The target is a DUF7718 domain-containing protein from Chloroflexota, possibly just one domain of it. The site runs along a strand near its N-terminus and takes in a neighbouring strand, a loop and part of a helix.

Target sequence: MTEREFLIYLDPETRLCRYRHYHVSDGKEITEFRIQLEVLVKGEWYAVVRYDTAHGTPHRDILHPNGEQTKDWFEGYSVADVLTIGQSDIMENWPSYRDRFIKEMKK

Starting minibinder, 76 residues: MVEFEVDYKFKDEKRLTLSLYLRPRRLTKKELEEALDVVKDILGMRFPDFEIADYSEYYDEDGDAYIIEYTVRKKR

Co-folded model of the target and the binder:
Amino acid sequence: MTEREFLIYLDPETRLCRYRHYHVSDGKEITEFRIQLEVLVKGEWYAVVRYDTAHGTPHRDILHPNGEQTKDWFEGYSVADVLTIGQSDIMENWPSYRDRFIKEMKK
Amino acid sequence: MVEFEVDYKFKDEKRLTLSLYLRPRRLTKKELEEALDVVKDILGMRFPDFEIADYSEYYDEDGDAYIIEYTVRKKR
């Protein structure tokens, strides 16, 4: 059983947005993960969207500055499939997720 | 377990450098192997058309960190 954890900046010139990655593997397949987009606002890092395997079923959390969150469950999907979906979503859409979160903070 | 902080910089459309930061730790063979695994994960996730071309490492005294640098190039 191995664990892997890293982060990578998505905007290297400014370092205001990063992808954080955690997973557990049994040597053959990933059994648990948590990945998330984080944004730096006024000196504090906020999670904006998260995909993880907590609660037994993979799901996505959309996080808001007011503390509210929306959960979308991936019933019937394998752990590996949701990890791929989540990575693709974050890599493709992080600017939109960032802009939404920042706009909500200004309200 | 070691958490790598990773940054990247494009040199051009076909080449980029991945820099992995390891805060005030001795750079060991195990950590080099873990760094390679992290690089492979990042390439598969974000730069699937790129492959590893070169590697270097050094200690950054100003940042008090070991830096592992991978040069990756676009596949033919």

The binder's first strand pairs with the target through backbone hydrogen bonds from Phe4 and Val6, while its first helix lies across target Arg4, Phe6 and Ile8 and reaches target Met91. Residues belong to the binder unless marked as the target's. Every structure and change in binding here is computed, not measured.

## Positions 3 and 74

What happens with valine in place of Glu3 and arginine in place of Lys74? Predicted affinity increases, and this mutant becomes the baseline. Glu3 forms a salt bridge with target Arg20 but sits against the like charge of target Glu5. Valine gives up the bridge and keeps the Glu5 contact, plausibly relieving repulsion. Position 74 makes no lasting contact, though its share is not isolated.

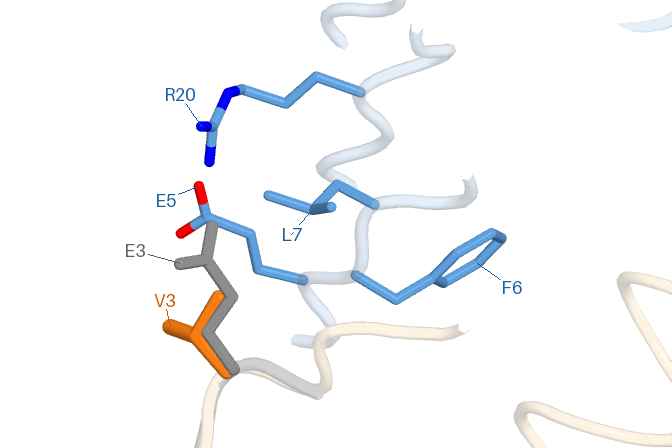
Valine (orange) in place of Glu3 (gray), with target Glu5 and Arg20 in blue. In every panel, a dashed line is a polar contact in that particular model; the discussion ignores those that don't recur across predictions.

## Positions 12, 45 and 46

How about serine in place of Asp12, isoleucine in place of Met45 and alanine in place of Arg46? Predicted binding hardly moves, so the baseline stays. On the helix, isoleucine meets target Tyr19, Gln87 and Met91, as methionine does. Alanine loses arginine's hydrogen bond to the target Leu10 backbone and only grazes target Met91. Position 12 has no stable contact either way.

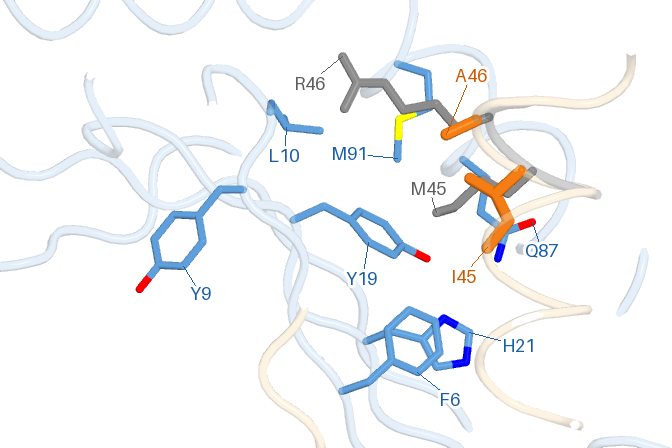
Isoleucine in place of Met45 and alanine in place of Arg46, near target Leu10, Tyr19 and Met91.

## Positions 7, 45 and 46

And if those two helix replacements come with valine in place of Asp7? This is predicted to improve binding, and all three carry forward. Valine trades a salt bridge with target Arg15 for packing against that residue and target Tyr9. Since the helix pair brings no gain alongside Ser12, valine is the likely contributor. Its branched side chain also suits a strand.

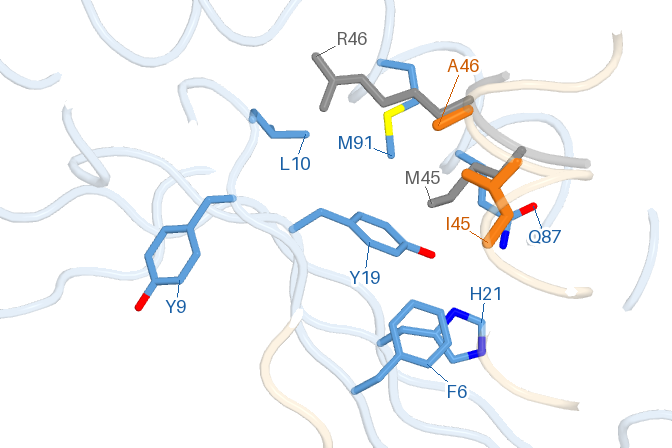
Isoleucine in place of Met45 and alanine in place of Arg46, with target Tyr19, Gln87 and Met91.

## Positions 7 and 45

What of tryptophan in place of Val7 and threonine in place of Ile45? Predicted affinity decreases sharply. The binder cannot be placed reliably, so its contacts are unknown. Tryptophan may be too bulky beside target Tyr9, or threonine too small and polar for the patch around target Met91.

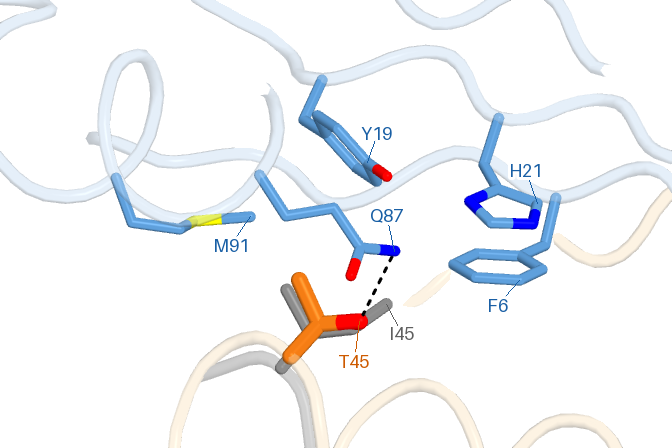
Threonine in place of Ile45, with target Tyr19, Gln87 and Met91.

## Positions 8 and 21

How does the binder fare with proline in place of Tyr8 and arginine in place of Tyr21? It underperforms badly in silico. Proline still meets target Ile8 and Pro12 but loses the packing and hydrogen bond at target Leu10. On the second strand, arginine loses a faint contact with target Arg15 and might be repelled by it. Either replacement could be responsible.

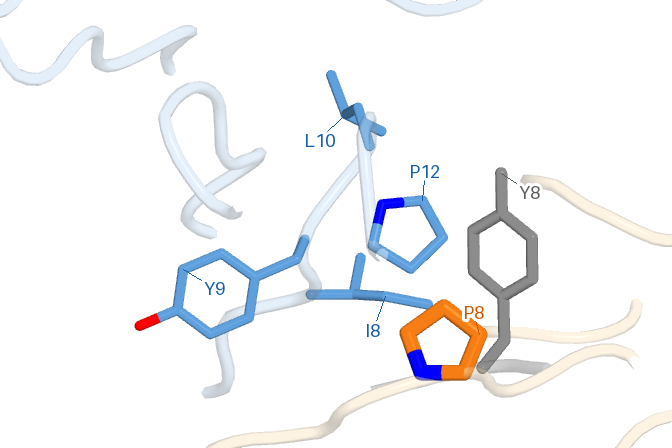
Proline in place of Tyr8, beside target Ile8, Leu10 and Pro12.

## Positions 1 and 21

What if arginine in place of Tyr21 comes with serine in place of Met1? The mutant is level by the score and is not kept. Met1 rests on target Glu3, Arg4 and Glu5, whereas serine only brushes the first of these, so this terminal packing seems dispensable. Arg21 is tolerated here, which suggests that the previous loss involves the proline.

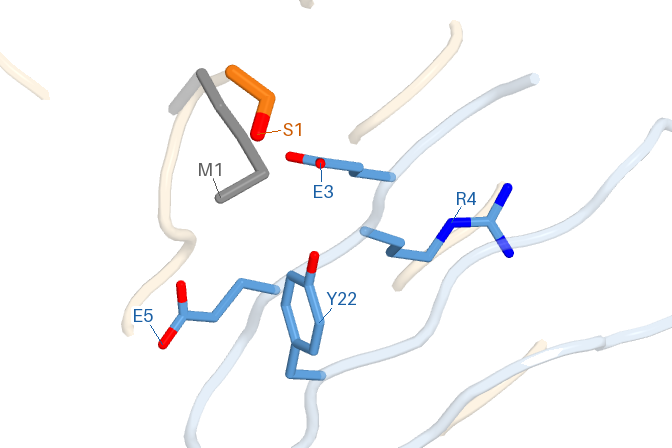
Serine in place of Met1, near target Glu3, Arg4 and Glu5.

## Positions 7 and 42

What would you expect from phenylalanine in place of Val7 and valine in place of Ile42? Predicted affinity is about the same, and the baseline stands. Position 7 keeps target Tyr9 and Arg15 as partners, and position 42 keeps target Phe6 and Ile8. Ile45 gains contact with target Phe6, perhaps offsetting the strand's loss of a backbone hydrogen bond and of packing against target Ile8.

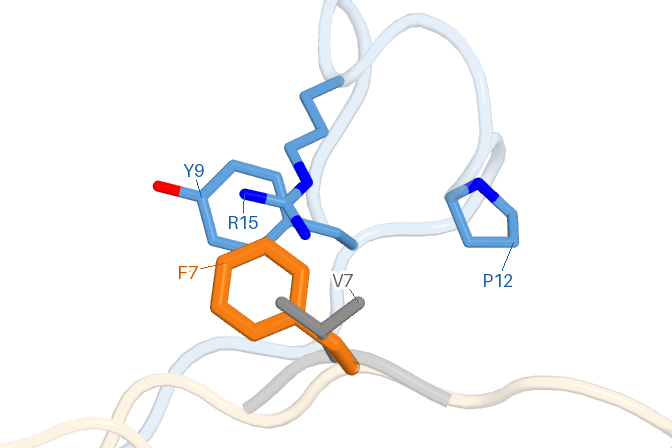
Phenylalanine in place of Val7, with target Tyr9, Pro12 and Arg15.

## Positions 8 and 41

Where do leucine in place of Tyr8 and asparagine in place of Asp41 lead? They are expected to hurt greatly, and no dependable bound arrangement emerges. Leucine removes the aromatic ring beside the target's loop, and neutral asparagine cannot keep aspartate's salt bridge with target Arg4. Their effects cannot be separated.

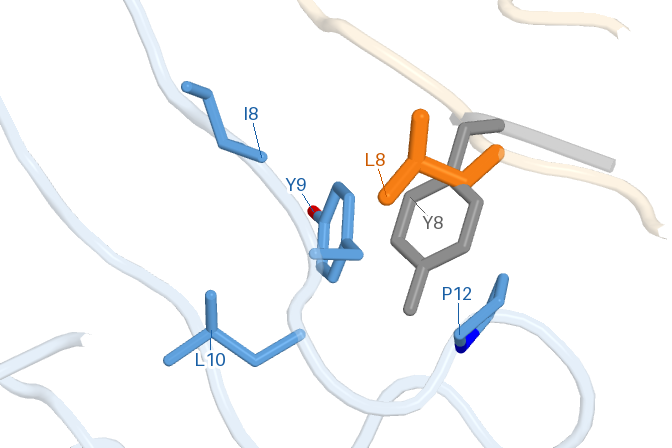
Leucine in place of Tyr8, with target Ile8, Leu10 and Pro12.

## Positions 5, 8 and 21

What about aspartate in place of Glu5, phenylalanine in place of Tyr8 and aspartate in place of Tyr21? This mutant is far inferior by the score. Its placement is uncertain, so we can only reason from the baseline. A shorter acid might miss Glu5's hydrogen bond to target Tyr9, and phenylalanine lacks the hydroxyl that may bond to the target Leu10 backbone.

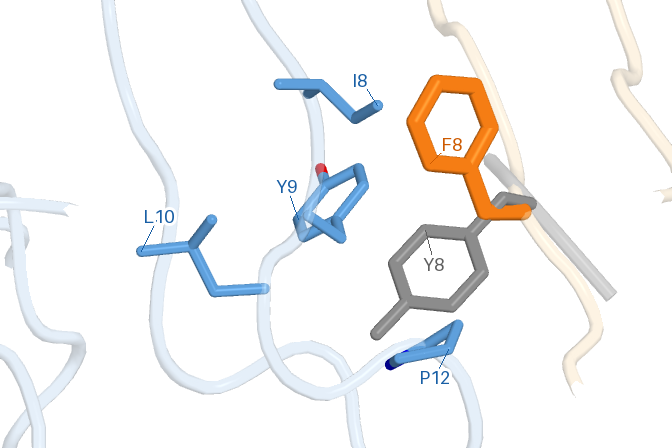
Phenylalanine in place of Tyr8, laid onto the earlier design's pose beside target Leu10 and Pro12.

## Positions 1, 7 and 41

Which way do we move with tyrosine in place of Met1, glutamate in place of Val7 and tryptophan in place of Asp41? The set is predicted to impair binding. Tyrosine hydrogen-bonds to target Glu5, and glutamate forms a salt bridge with target Arg15. Tryptophan loses the bridge to target Arg4 but spreads from target Phe6 to His21, His23, Ile30 and Leu83. These richer contacts do not explain the decline.

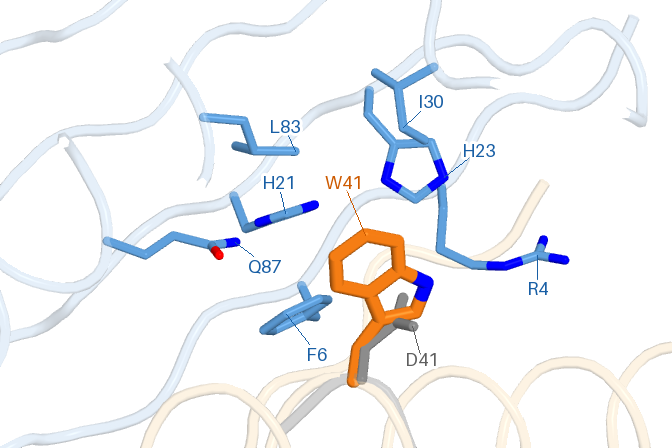
Tryptophan in place of Asp41, among target Phe6, His21, His23, Ile30 and Leu83.

## Positions 24, 41 and 46

What follows from alanine in place of Pro24, methionine in place of Asp41 and leucine in place of Ala46? The mutant outperforms the baseline in silico and takes its place. Methionine gives up the salt bridge but lies against target Arg4, Phe6 and His23. Leucine reaches target Ile8 and Met91, where alanine hardly meets the latter. Better coverage of this largely nonpolar surface is a reasonable explanation, although loop position 24 could act without touching the target.

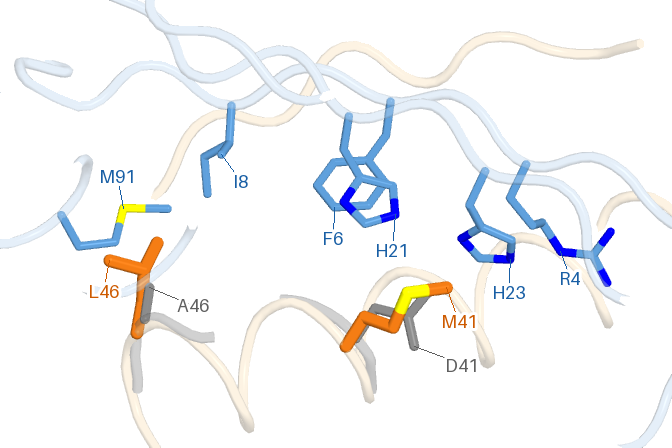
Methionine in place of Asp41 and leucine in place of Ala46, with target Phe6, Ile8, His23 and Met91.

## Positions 4, 8 and 45

How about tyrosine in place of Phe4, tryptophan in place of Tyr8 and asparagine in place of Ile45? Predicted affinity decreases steeply. Position 4 loses its backbone hydrogen bond to target Glu5. Tryptophan keeps target Pro12 but loses target Ile8 and Leu10, and polar asparagine only skims target Gln87, Ser88 and Met91. Both strand and helix appear to loosen.

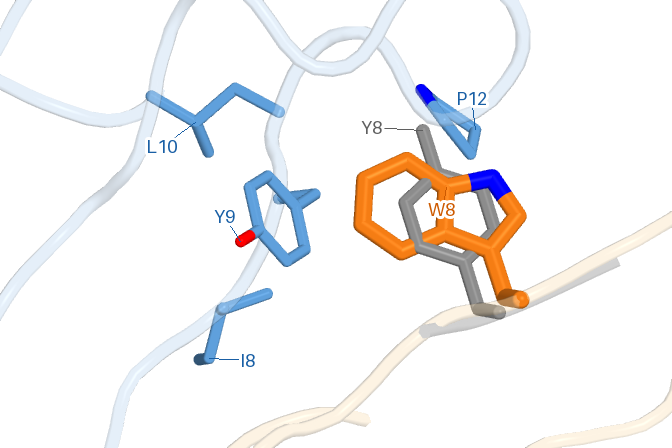
Tryptophan in place of Tyr8, near target Ile8, Leu10 and Pro12.

## Positions 8, 10 and 34

What does proline in place of Tyr8 do alongside methionine in place of Phe10 and aspartate in place of Glu34? Predicted binding is essentially unchanged, and the baseline remains. Proline again loses the hydrogen bond while touching target Ile8 and Pro12, and position 10 makes no lasting contact. Aspartate adds a salt bridge with target Arg4, which may compensate. The cost of proline seems to depend on its company.

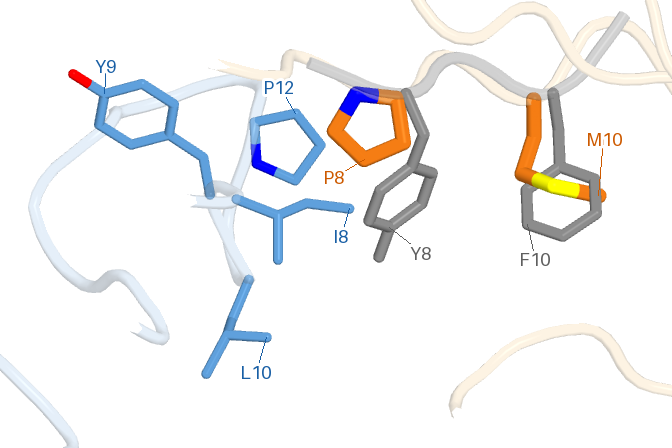
Proline in place of Tyr8 and methionine in place of Phe10, with target Ile8, Leu10 and Pro12.

## Positions 4 and 45

What comes of leucine in place of Phe4 and methionine in place of Ile45? The pair is expected to hurt. Leucine preserves the backbone pairing, and methionine adds contact with target Tyr19. However, Met41 loses target His23 and Leu46 loses target Ile8, so the helix may sit less well.

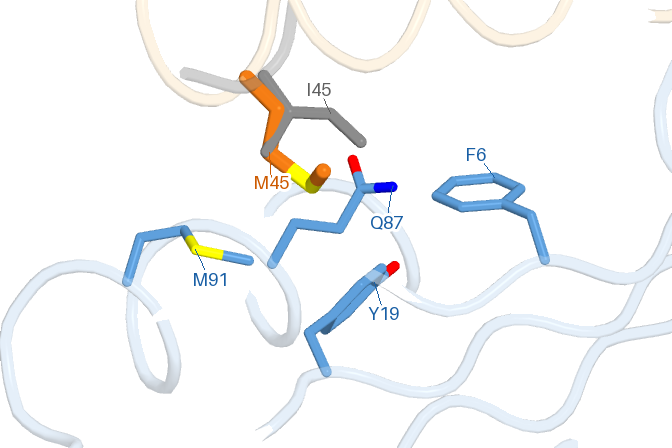
Methionine in place of Ile45, beside target Tyr19, Gln87 and Met91.

## Positions 7 and 8

How do phenylalanine in place of Val7 and proline in place of Tyr8 behave together? The mutant is inferior by the score. Phenylalanine adds target Pro12 to its contacts, while proline retains only target Ile8. Hydrogen bonds to target Glu5 and Leu10 disappear, as does the one from binder Glu5 to target Tyr9. That suggests a disturbed strand, despite a new salt bridge from Lys9 to target Glu13.

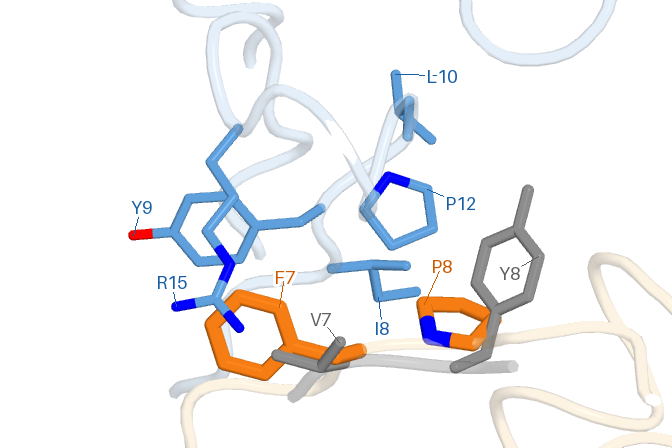
Phenylalanine in place of Val7 and proline in place of Tyr8, with target Ile8, Tyr9, Pro12 and Arg15.

## Positions 34, 38 and 41

What if the helix takes aspartate in place of Glu34, tryptophan in place of Val38 and glutamine in place of Met41? This is predicted to impair binding severely, leaving no trustworthy model of the complex. Val38 and Met41 both rest against target Phe6, where tryptophan may crowd the ring and glutamine may be too polar. Asp34, tolerated earlier, is a less likely cause.

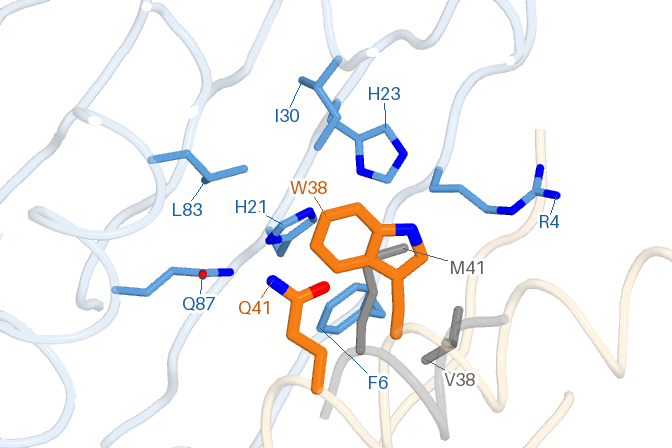
Tryptophan in place of Val38 and glutamine in place of Met41, with target Arg4, Phe6 and His23.

## Positions 6, 8 and 18

What is the effect of proline in place of Val6, arginine in place of Tyr8 and phenylalanine in place of Leu18? The mutant underperforms by a wide margin in silico, and its position on the target is unresolved. Val6 pairs with the backbone of target Leu7 and Tyr9, and proline, lacking an amide hydrogen, probably disrupts that pairing. New charge and bulk near target Ile8 may add to the cost.

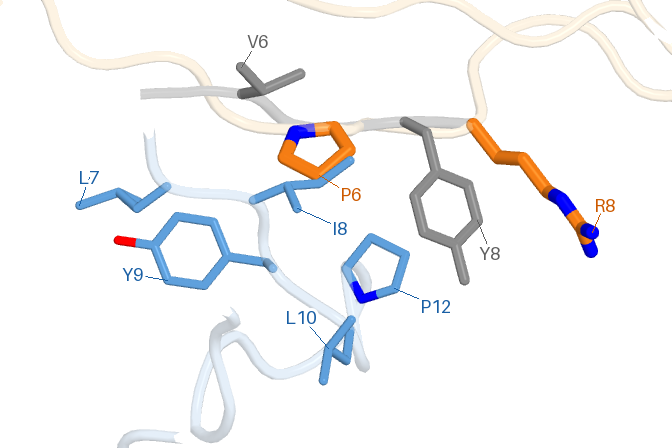
Proline in place of Val6 and arginine in place of Tyr8, laid onto the earlier design's pose along target Leu7, Ile8 and Tyr9.

## What the target wants

The best design carries Val3, Val7, Ala24, Met41, Ile45, Leu46 and Arg74. It is far superior to the start by the score, and its interface is predicted with confidence.

Final sequence: MVVFEVVYKFKDEKRLTLSLYLRARRLTKKELEEALDVVKMILGILFPDFEIADYSEYYDEDGDAYIIEYTVRRKR

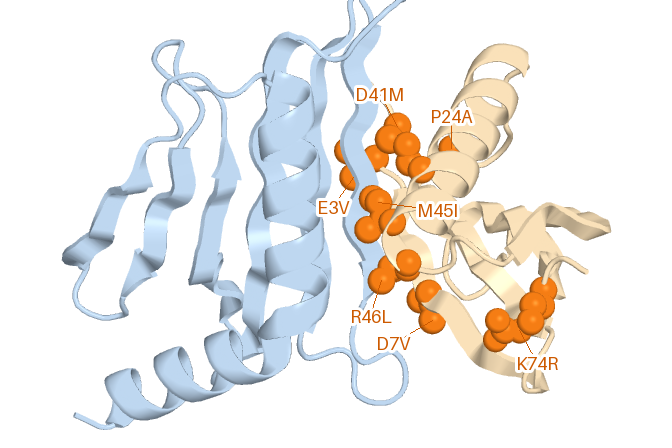
The final complex, with the target pale blue, the binder pale orange and side chains that differ from the start as orange spheres.

The predictions favor a binder strand whose backbone at positions 4 and 6 pairs with target Glu5, Leu7 and Tyr9. Along it, they favor uncharged valine at 3 beside target Glu5, glutamate at 5 bonding to target Tyr9, and valine at 7 against target Tyr9 and Arg15. Tyrosine is the safest choice at 8, where it meets target Ile8 and Pro12 and bonds to the target's backbone.

On the helix, they favor aliphatic side chains: compact ones at 38 and 42 over target Phe6, flexible methionine at 41 reaching target His23, and isoleucine and leucine at 45 and 46 around target Met91. Acidic residues at 34 and 37 complement target Arg4.

They argue against proline at 6, tryptophan at 7, 8, 38 or 41, and neutral polar side chains at 41 or 45, though each warning comes from mutants with several replacements. Added contacts or salt bridges do not guarantee better predicted affinity, and the favored designs combine intact strand pairing with nonpolar packing of moderate size.